The binder covers a patch of loops, strands and a little helix on the ferredoxin component of the bacterial naphthalene 1,2-dioxygenase/salicylate 5-hydroxylase systems.

Target: MSENNENWLEVSDESGIEIEDIVRFDHDNKSYCVYKLEDGYYATDGLCTHEAVHLEDGLVIDDEIECPMHQGIFKIKTGEAISPPACVDLKTYPVKVDNGKIFIKILSK

Starting antibody Fv: VH: EVQLVESGGGLVQPDGSLRLSCAVSGYISSSYLNVNWIRQTPGKGLEWVASVYSRGKTYYNPSVKGRITISRDGSKNTFYLQMNSLRAEDTAVYYCAKISDLDYSRVSDVWGQGTLVTVSS VL: DIQLTQSPSSLSASVGDRVTITCRASKSISIGWKNFLNWYQQKPGRAPKLLIYAASSLQSGVPSRFSGSGSGTDFTLTISSLQPEDFATYYCQQDLEYPLTFGQGTKVEIK

Structure prediction before any mutation:
Amino acid sequence: MSENNENWLEVSDESGIEIEDIVRFDHDNKSYCVYKLEDGYYATDGLCTHEAVHLEDGLVIDDEIECPMHQGIFKIKTGEAISPPACVDLKTYPVKVDNGKIFIKILSK
Amino acid sequence: EVQLVESGGGLVQPDGSLRLSCAVSGYISSSYLNVNWIRQTPGKGLEWVASVYSRGKTYYNPSVKGRITISRDGSKNTFYLQMNSLRAEDTAVYYCAKISDLDYSRVSDVWGQGTLVTVSS
Amino acid sequence: DIQLTQSPSSLSASVGDRVTITCRASKSISIGWKNFLNWYQQKPGRAPKLLIYAASSLQSGVPSRFSGSGSGTDFTLTISSLQPEDFATYYCQQDLEYPLTFGQGTKVEIK
């Protein structure tokens, strides 16, 4: 399940990030969104599964992310697509904070 | 057919203010209507100014941040660009353009005709 | 900020010529399979018109003699057989990250 310390990548400093902010992280030809929610940080794929629209431009309400273009809604914590036209789930990724910095875990294989 | 029409341009004194309008017609879609503002000058060519997403998210070029505010009429397809503390370098033709709703974000697929803003020196 | 440099700045060509314009980005503007590079055409006194999005996708209503290619930092717009209505200025534009930025333009003139 977990490969501790492998593929933990620094996203940014957590200072200045407010609840419902979205931080974009690009790595290895892929893009990700990191979200600050009331109970911590979470991460999903960065692109909407239907139109490749970047979710960094979307709207966070509670624990859901709404696509900025086509009104599709996903649960941030699970990646579940919950509102048409979204019907394919986002992948999610572990997030941790260490020494005031945000890390995302990207599985190597 | 989607059409965008800018208005509100004109001659303004330095440090003055001006409000540009972008009226969108013919947009019939379940997708959100999102808009880029782009300006054009002989010296700087095309320069992105700001983007507004119908869900309230906005982005500004650092060159204009703090002096420009975007808004929209909640019940109409009209977008506004409030420009304050205007400088000579803000002289340009200002376009509004629709952000594409068919594919890949942020590209301007339909443009208005532009409105000229002249800041007297 | 991502800077885009077009080459050449201007060119002269005849009707029927093959024309190639390049756009180089200061860093990669590709994520996976998606290229964040668009091409616009602008005629004097007119607003720009979208030709190509995502580096190689032809906008609806644009003639098939226009094509785009490239990835990473290097992109090309090609006009396979130049027509009288193609004399214009062409701009590339990246939409990977804010600020959105344009190339300086390439003017295509009648020889």

The structures and outcomes here all come from prediction, with no binding measured. Numbering is sequential along each chain; binder residues are marked VH or VL, and the rest belong to the target. Each round is compared with the reference, the best design so far.

## Round 1: VH Leu102

What does VH L102R do to binding? It severely impairs it, according to the prediction. This CDR-H3 leucine only grazes the target's Glu51, yet with arginine the binder cannot be placed reliably. So slight a contact does not explain the loss.

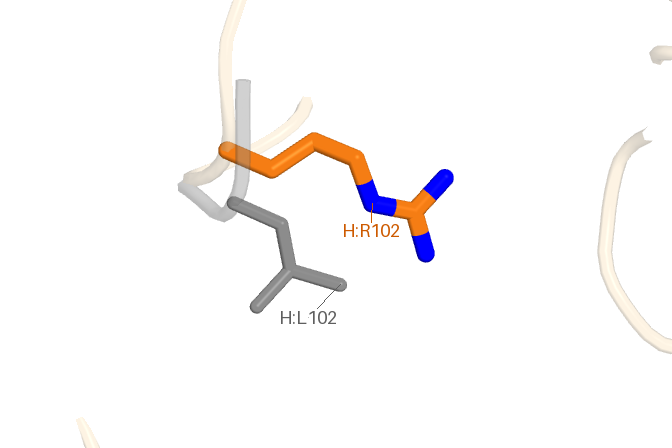
VH L102R, with the old side chain gray and the new one orange; target residues, blue in these close-ups, are too distant to appear here. Only one of the repeated predictions is pictured each time, with dashes for its possible hydrogen bonds; only those that persist from model to model count as bonds in the text.

## Round 2: CDR-H2 and CDR-H3

Is the variant with VH K57R, S100D and D103Y a stronger binder? No, it is predicted to be far weaker. In the reference, VH Lys57 hydrogen-bonds to the backbone of Glu56 and Gly58, VH Ser100 brushes Met69, and VH Asp103 sits near the like-charged Glu51. The variant has no dependable pose, and no single change can be blamed.

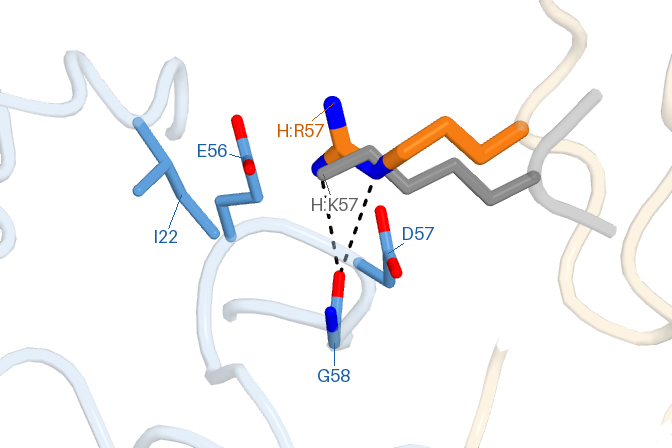
VH K57R with target Ile22, Glu56, Asp57 and Gly58.

## Round 3: VL Gly32

Would VL G32E make the binder hold the target any differently? Yes, more strongly in the model. The glycine, in CDR-L1, makes a backbone hydrogen bond with Asn29. Glutamate keeps it, forms a salt bridge with Lys30, rests against Lys30 and Leu47, and bonds to the backbone of Ser31. Giving the lysine an acidic partner probably helps. The change joins the reference.

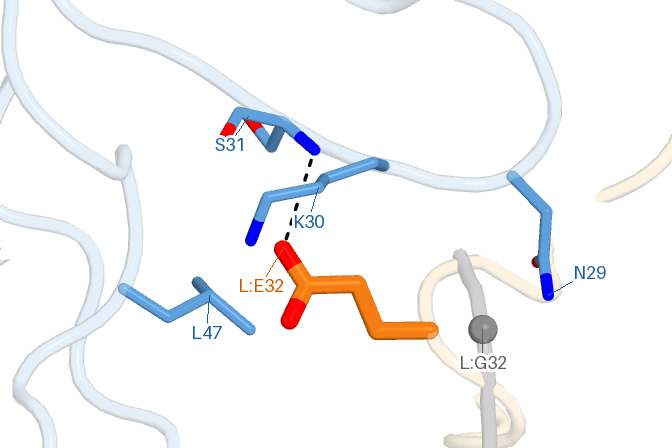
VL G32E with target Asn29, Lys30, Ser31 and Leu47.

## Round 4: VH Tyr59

How does VH Y59K alter recognition of the target? Predicted recognition improves. The CDR-H2 tyrosine hydrogen-bonds to Asp57 and the backbone of Glu56. Lysine instead forms a salt bridge with Asp57, while nearby VH Lys57 finds one with Asp21. Positive charge seems to suit this acidic area, and the change is carried forward.

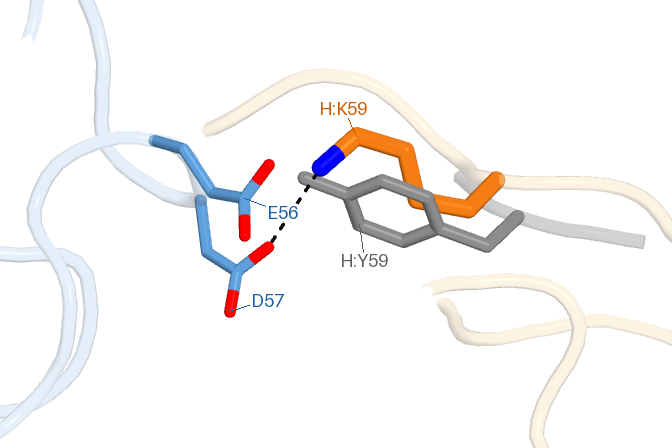
VH Y59K with target Glu56 and Asp57.

## Round 5: VH Asp101

What does VH D101H mean for binding? It impairs predicted binding. The CDR-H3 aspartate lies against Met69, and histidine reaches Val53 as well. Elsewhere, VH Arg55 loses packing against Glu66 and VL Trp33 loses a backbone hydrogen bond to Asn29, which may outweigh the gain.

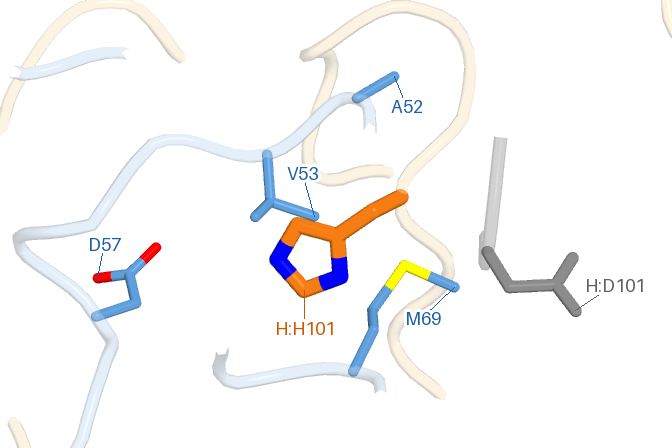
VH D101H with target Ala52, Val53, Asp57 and Met69.

## Round 6: VL Ile31

Is the VL I31E variant a stronger binder? No, it is computed to be much weaker. Isoleucine nestles against Asp26, Asn29, Lys30 and Ser31. Glutamate adds hydrogen bonds and a salt bridge with Arg24, but brings its charge close to Asp26, and VH Lys57 loses its bridge to Asp21. In this pose, those costs may dominate.

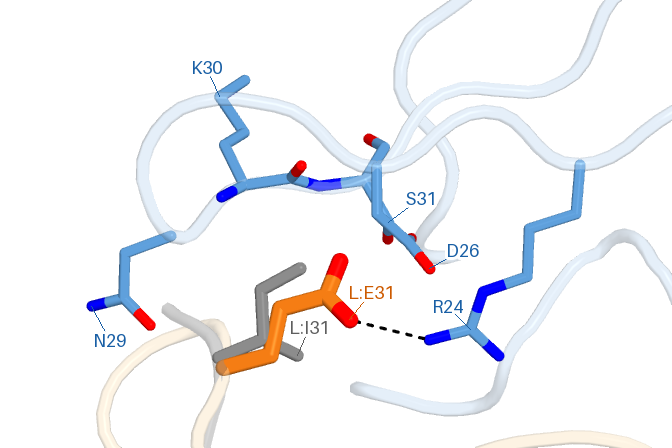
VL I31E with target Arg24, Asp26, Asn29, Lys30 and Ser31.

## Round 7: Three loops together

Would VH Y53R, VH D101H and VL I31E together make binding any different? Yes, it is expected to weaken. VH Arg53 replaces tyrosine's hydrogen bond to Asp57 with a salt bridge, and VL Glu31 bonds to Ser31. But the pose shifts: VH His101 only skims Met69, and CDR-H1 loses hydrogen bonds to His70 and Glu66. The individual effects cannot be separated.

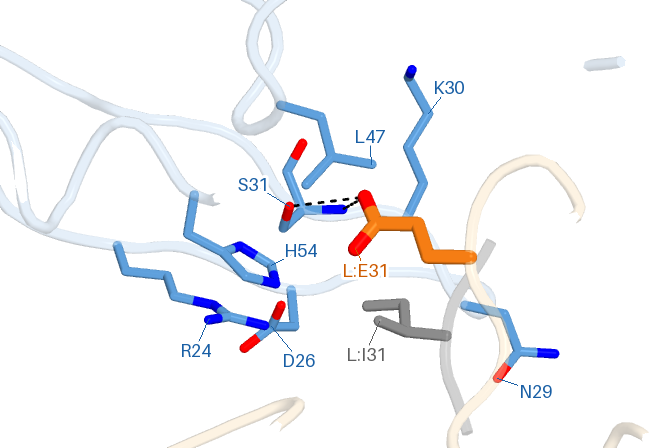
VL I31E with nearby target residues, including Lys30, Ser31, Leu47 and His54.

## Round 8: VH Gly56, VH Ser100 and VL Trp33

How do VH G56L, VH S100V and VL W33R affect recognition? It worsens in the model. Both VH positions go from faint contact to nothing lasting, so the added hydrophobic bulk finds no partner. VL Trp33 leans on Asn29 and bonds to it through the backbone, whereas arginine hardly reaches it. Any of the three could contribute.

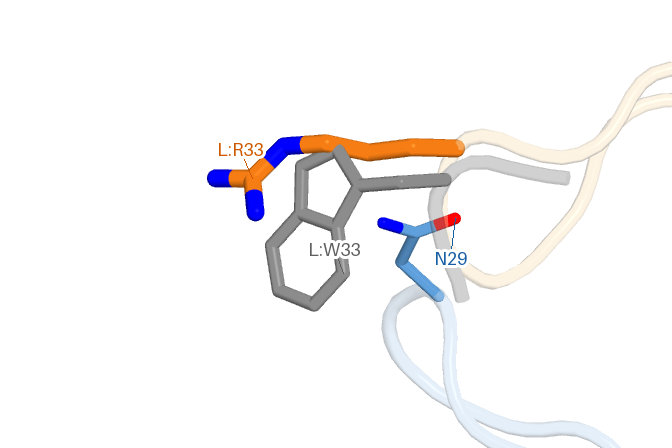
VL W33R with target Asn29.

## Round 9: VH Gly56, VH Asp101 and VH Tyr104

What do VH G56R, D101Y and Y104F do to binding? They are predicted to impair it. VH Arg56 settles against Leu59, and VH Tyr101 adds contacts with Val53 and Asp57. However, VH Phe104 loses the tyrosine's packing and backbone hydrogen bond with Ala52, and the bridge from VH Lys57 to Asp21 disappears. The new contacts apparently fail to compensate.

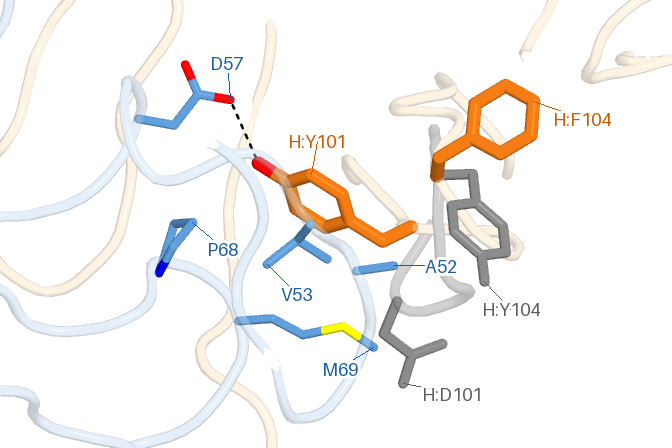
VH D101Y and Y104F with target Ala52, Val53, Asp57, Pro68 and Met69.

## Round 10: CDR-H2 and CDR-L1

Do VH Y53R, VL I31E and VL W33D make a stronger binder? Yes, the prediction is stronger. VH Arg53 forms a salt bridge with Asp57, and VH Lys59 now pairs with Glu56. VL Glu31 gives up isoleucine's contact with Asp26 and hydrogen-bonds to Ser31 and His54, while VL Asp33 lets go of Asn29.

All three changes enter the reference. Two also appear in round 7, so their value seems to depend on adding VL W33D, keeping VH Asp101, or both.

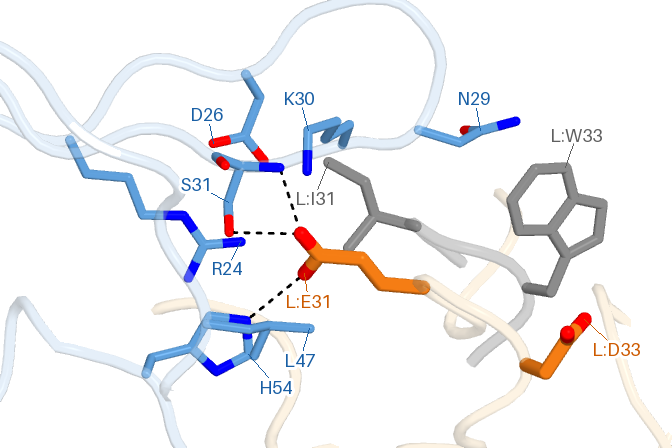
VL I31E and W33D with target residues including Asp26, Asn29, Lys30, Ser31 and His54.

## Round 11: VH Lys59

Would restoring tyrosine with VH K59Y alter binding? Yes, modelled binding becomes far weaker. The salt bridge with Glu56 gives way to a hydrogen bond with Asp57, and VH Lys57 loses Asp21. This mirrors round 4 and suggests that lysine here helps partly through its neighbour's pairing.

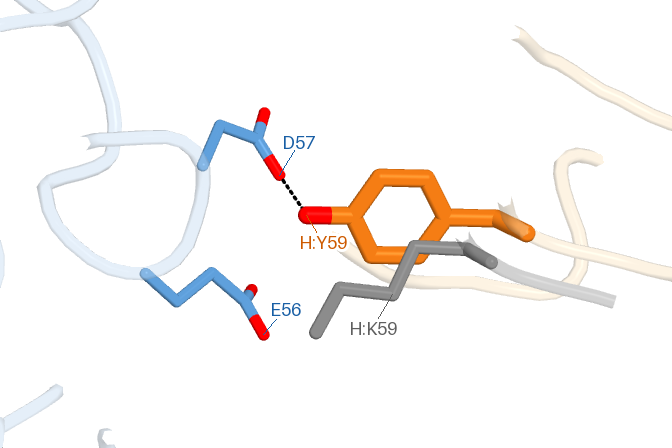
VH K59Y with target Glu56 and Asp57.

## Round 12: A phenyl ring in CDR-H3

How does VH D101F alter recognition? Computed recognition worsens sharply. Aspartate now only brushes Met69 and His70, while phenylalanine presses against Val53, Pro68 and Met69. Meanwhile VH Arg106, VL Glu31 and VL Phe36 all lose contacts with His54. As with histidine and tyrosine, a ring here may gain local contact at the expense of the wider interface.

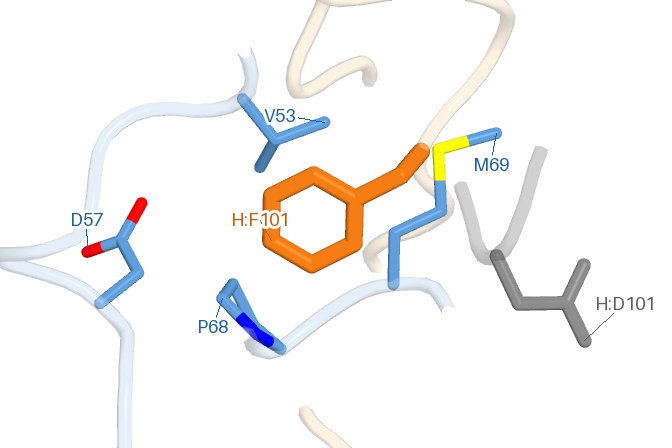
VH D101F with target Val53, Asp57, Pro68 and Met69, the old binder overlaid on the new pose.

## Round 13: VH Tyr104

And VH Y104F on its own? It greatly impairs predicted binding. Tyrosine makes only glancing contact with Ala52, Val53 and Met69, yet removing its hydroxyl leaves no reliable pose. The contacts do not reveal why.

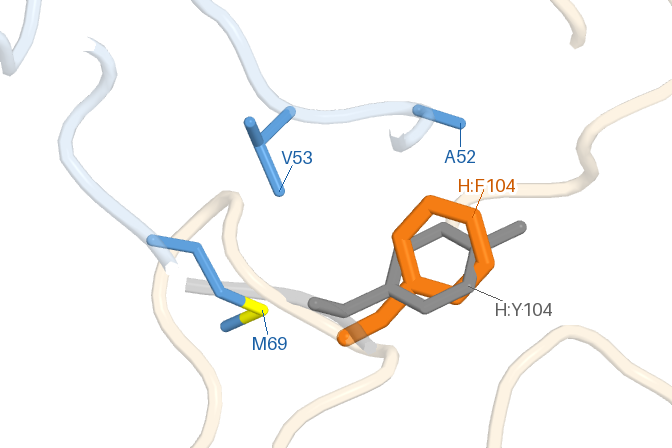
VH Y104F overlaid on the earlier design's pose, with target Ala52, Val53 and Met69.

## Round 14: VH Tyr32

Is the VH Y32I variant a stronger binder? No, it is predicted to bind about as well. The CDR-H1 tyrosine rests on Gln71 and hydrogen-bonds to it, whereas isoleucine scarcely meets it. The bridge from VH Lys59 to Glu56 also goes, so neither contact seems essential here. The reference keeps its tyrosine.

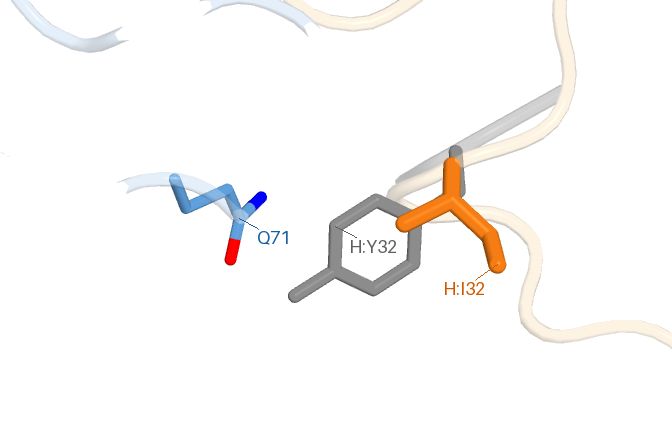
VH Y32I with target Gln71.

## Round 15: VH Arg106

Would VH R106N leave the binder holding on any differently? Yes, more weakly in the prediction. This CDR-H3 arginine forms salt bridges with Glu56 and Asp57 and lies against His54. Asparagine makes no lasting contact. Losing the bridges probably costs more than is gained by removing a positive charge near Arg24.

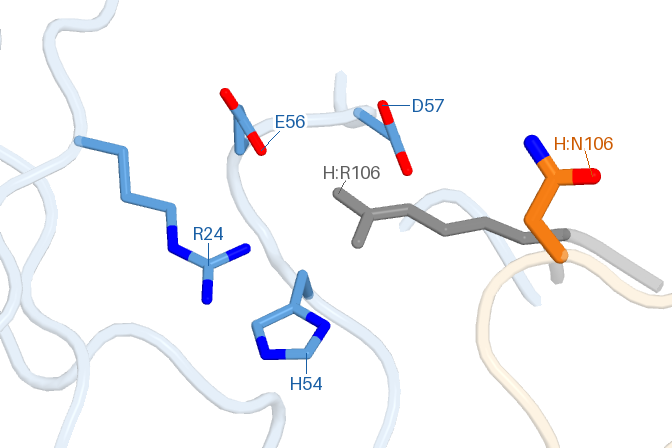
VH R106N with target Arg24, His54, Glu56 and Asp57.

## What this target wants

The best design is the one from round 10, predicted to be far better than the start. It carries VH Y53R and Y59K, with VL I31E, G32E and W33D.

Final design: VH: EVQLVESGGGLVQPDGSLRLSCAVSGYISSSYLNVNWIRQTPGKGLEWVASVRSRGKTKYNPSVKGRITISRDGSKNTFYLQMNSLRAEDTAVYYCAKISDLDYSRVSDVWGQGTLVTVSS VL: DIQLTQSPSSLSASVGDRVTITCRASKSISEEDKNFLNWYQQKPGRAPKLLIYAASSLQSGVPSRFSGSGSGTDFTLTISSLQPEDFATYYCQQDLEYPLTFGQGTKVEIK

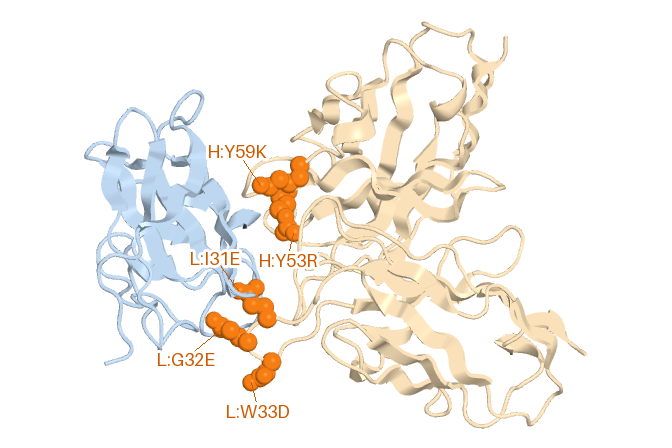
The final complex, with the target pale blue, the binder pale orange and side chains that differ from the start as orange spheres.

The predictions favor positive VH side chains facing the target's acids: VH Arg53 at Asp57, VH Arg55 at Glu66, VH Lys57 at Asp21, VH Lys59 at Glu56, and VH Arg106 at both Glu56 and Asp57. Single changes support VH Lys59 and VH Arg106 most directly.

In CDR-L1 they favor negative charge, especially VL Glu32 beside Lys30. VL Glu31, bonding to Ser31 and His54, is favored only in combination with VH Arg53 and VL Asp33.

They also favor keeping VH Asp101, VH Leu102 and VH Tyr104, however slight their contacts look. That means avoiding rings at VH 101, arginine at VH 102 and loss of the hydroxyl at VH 104.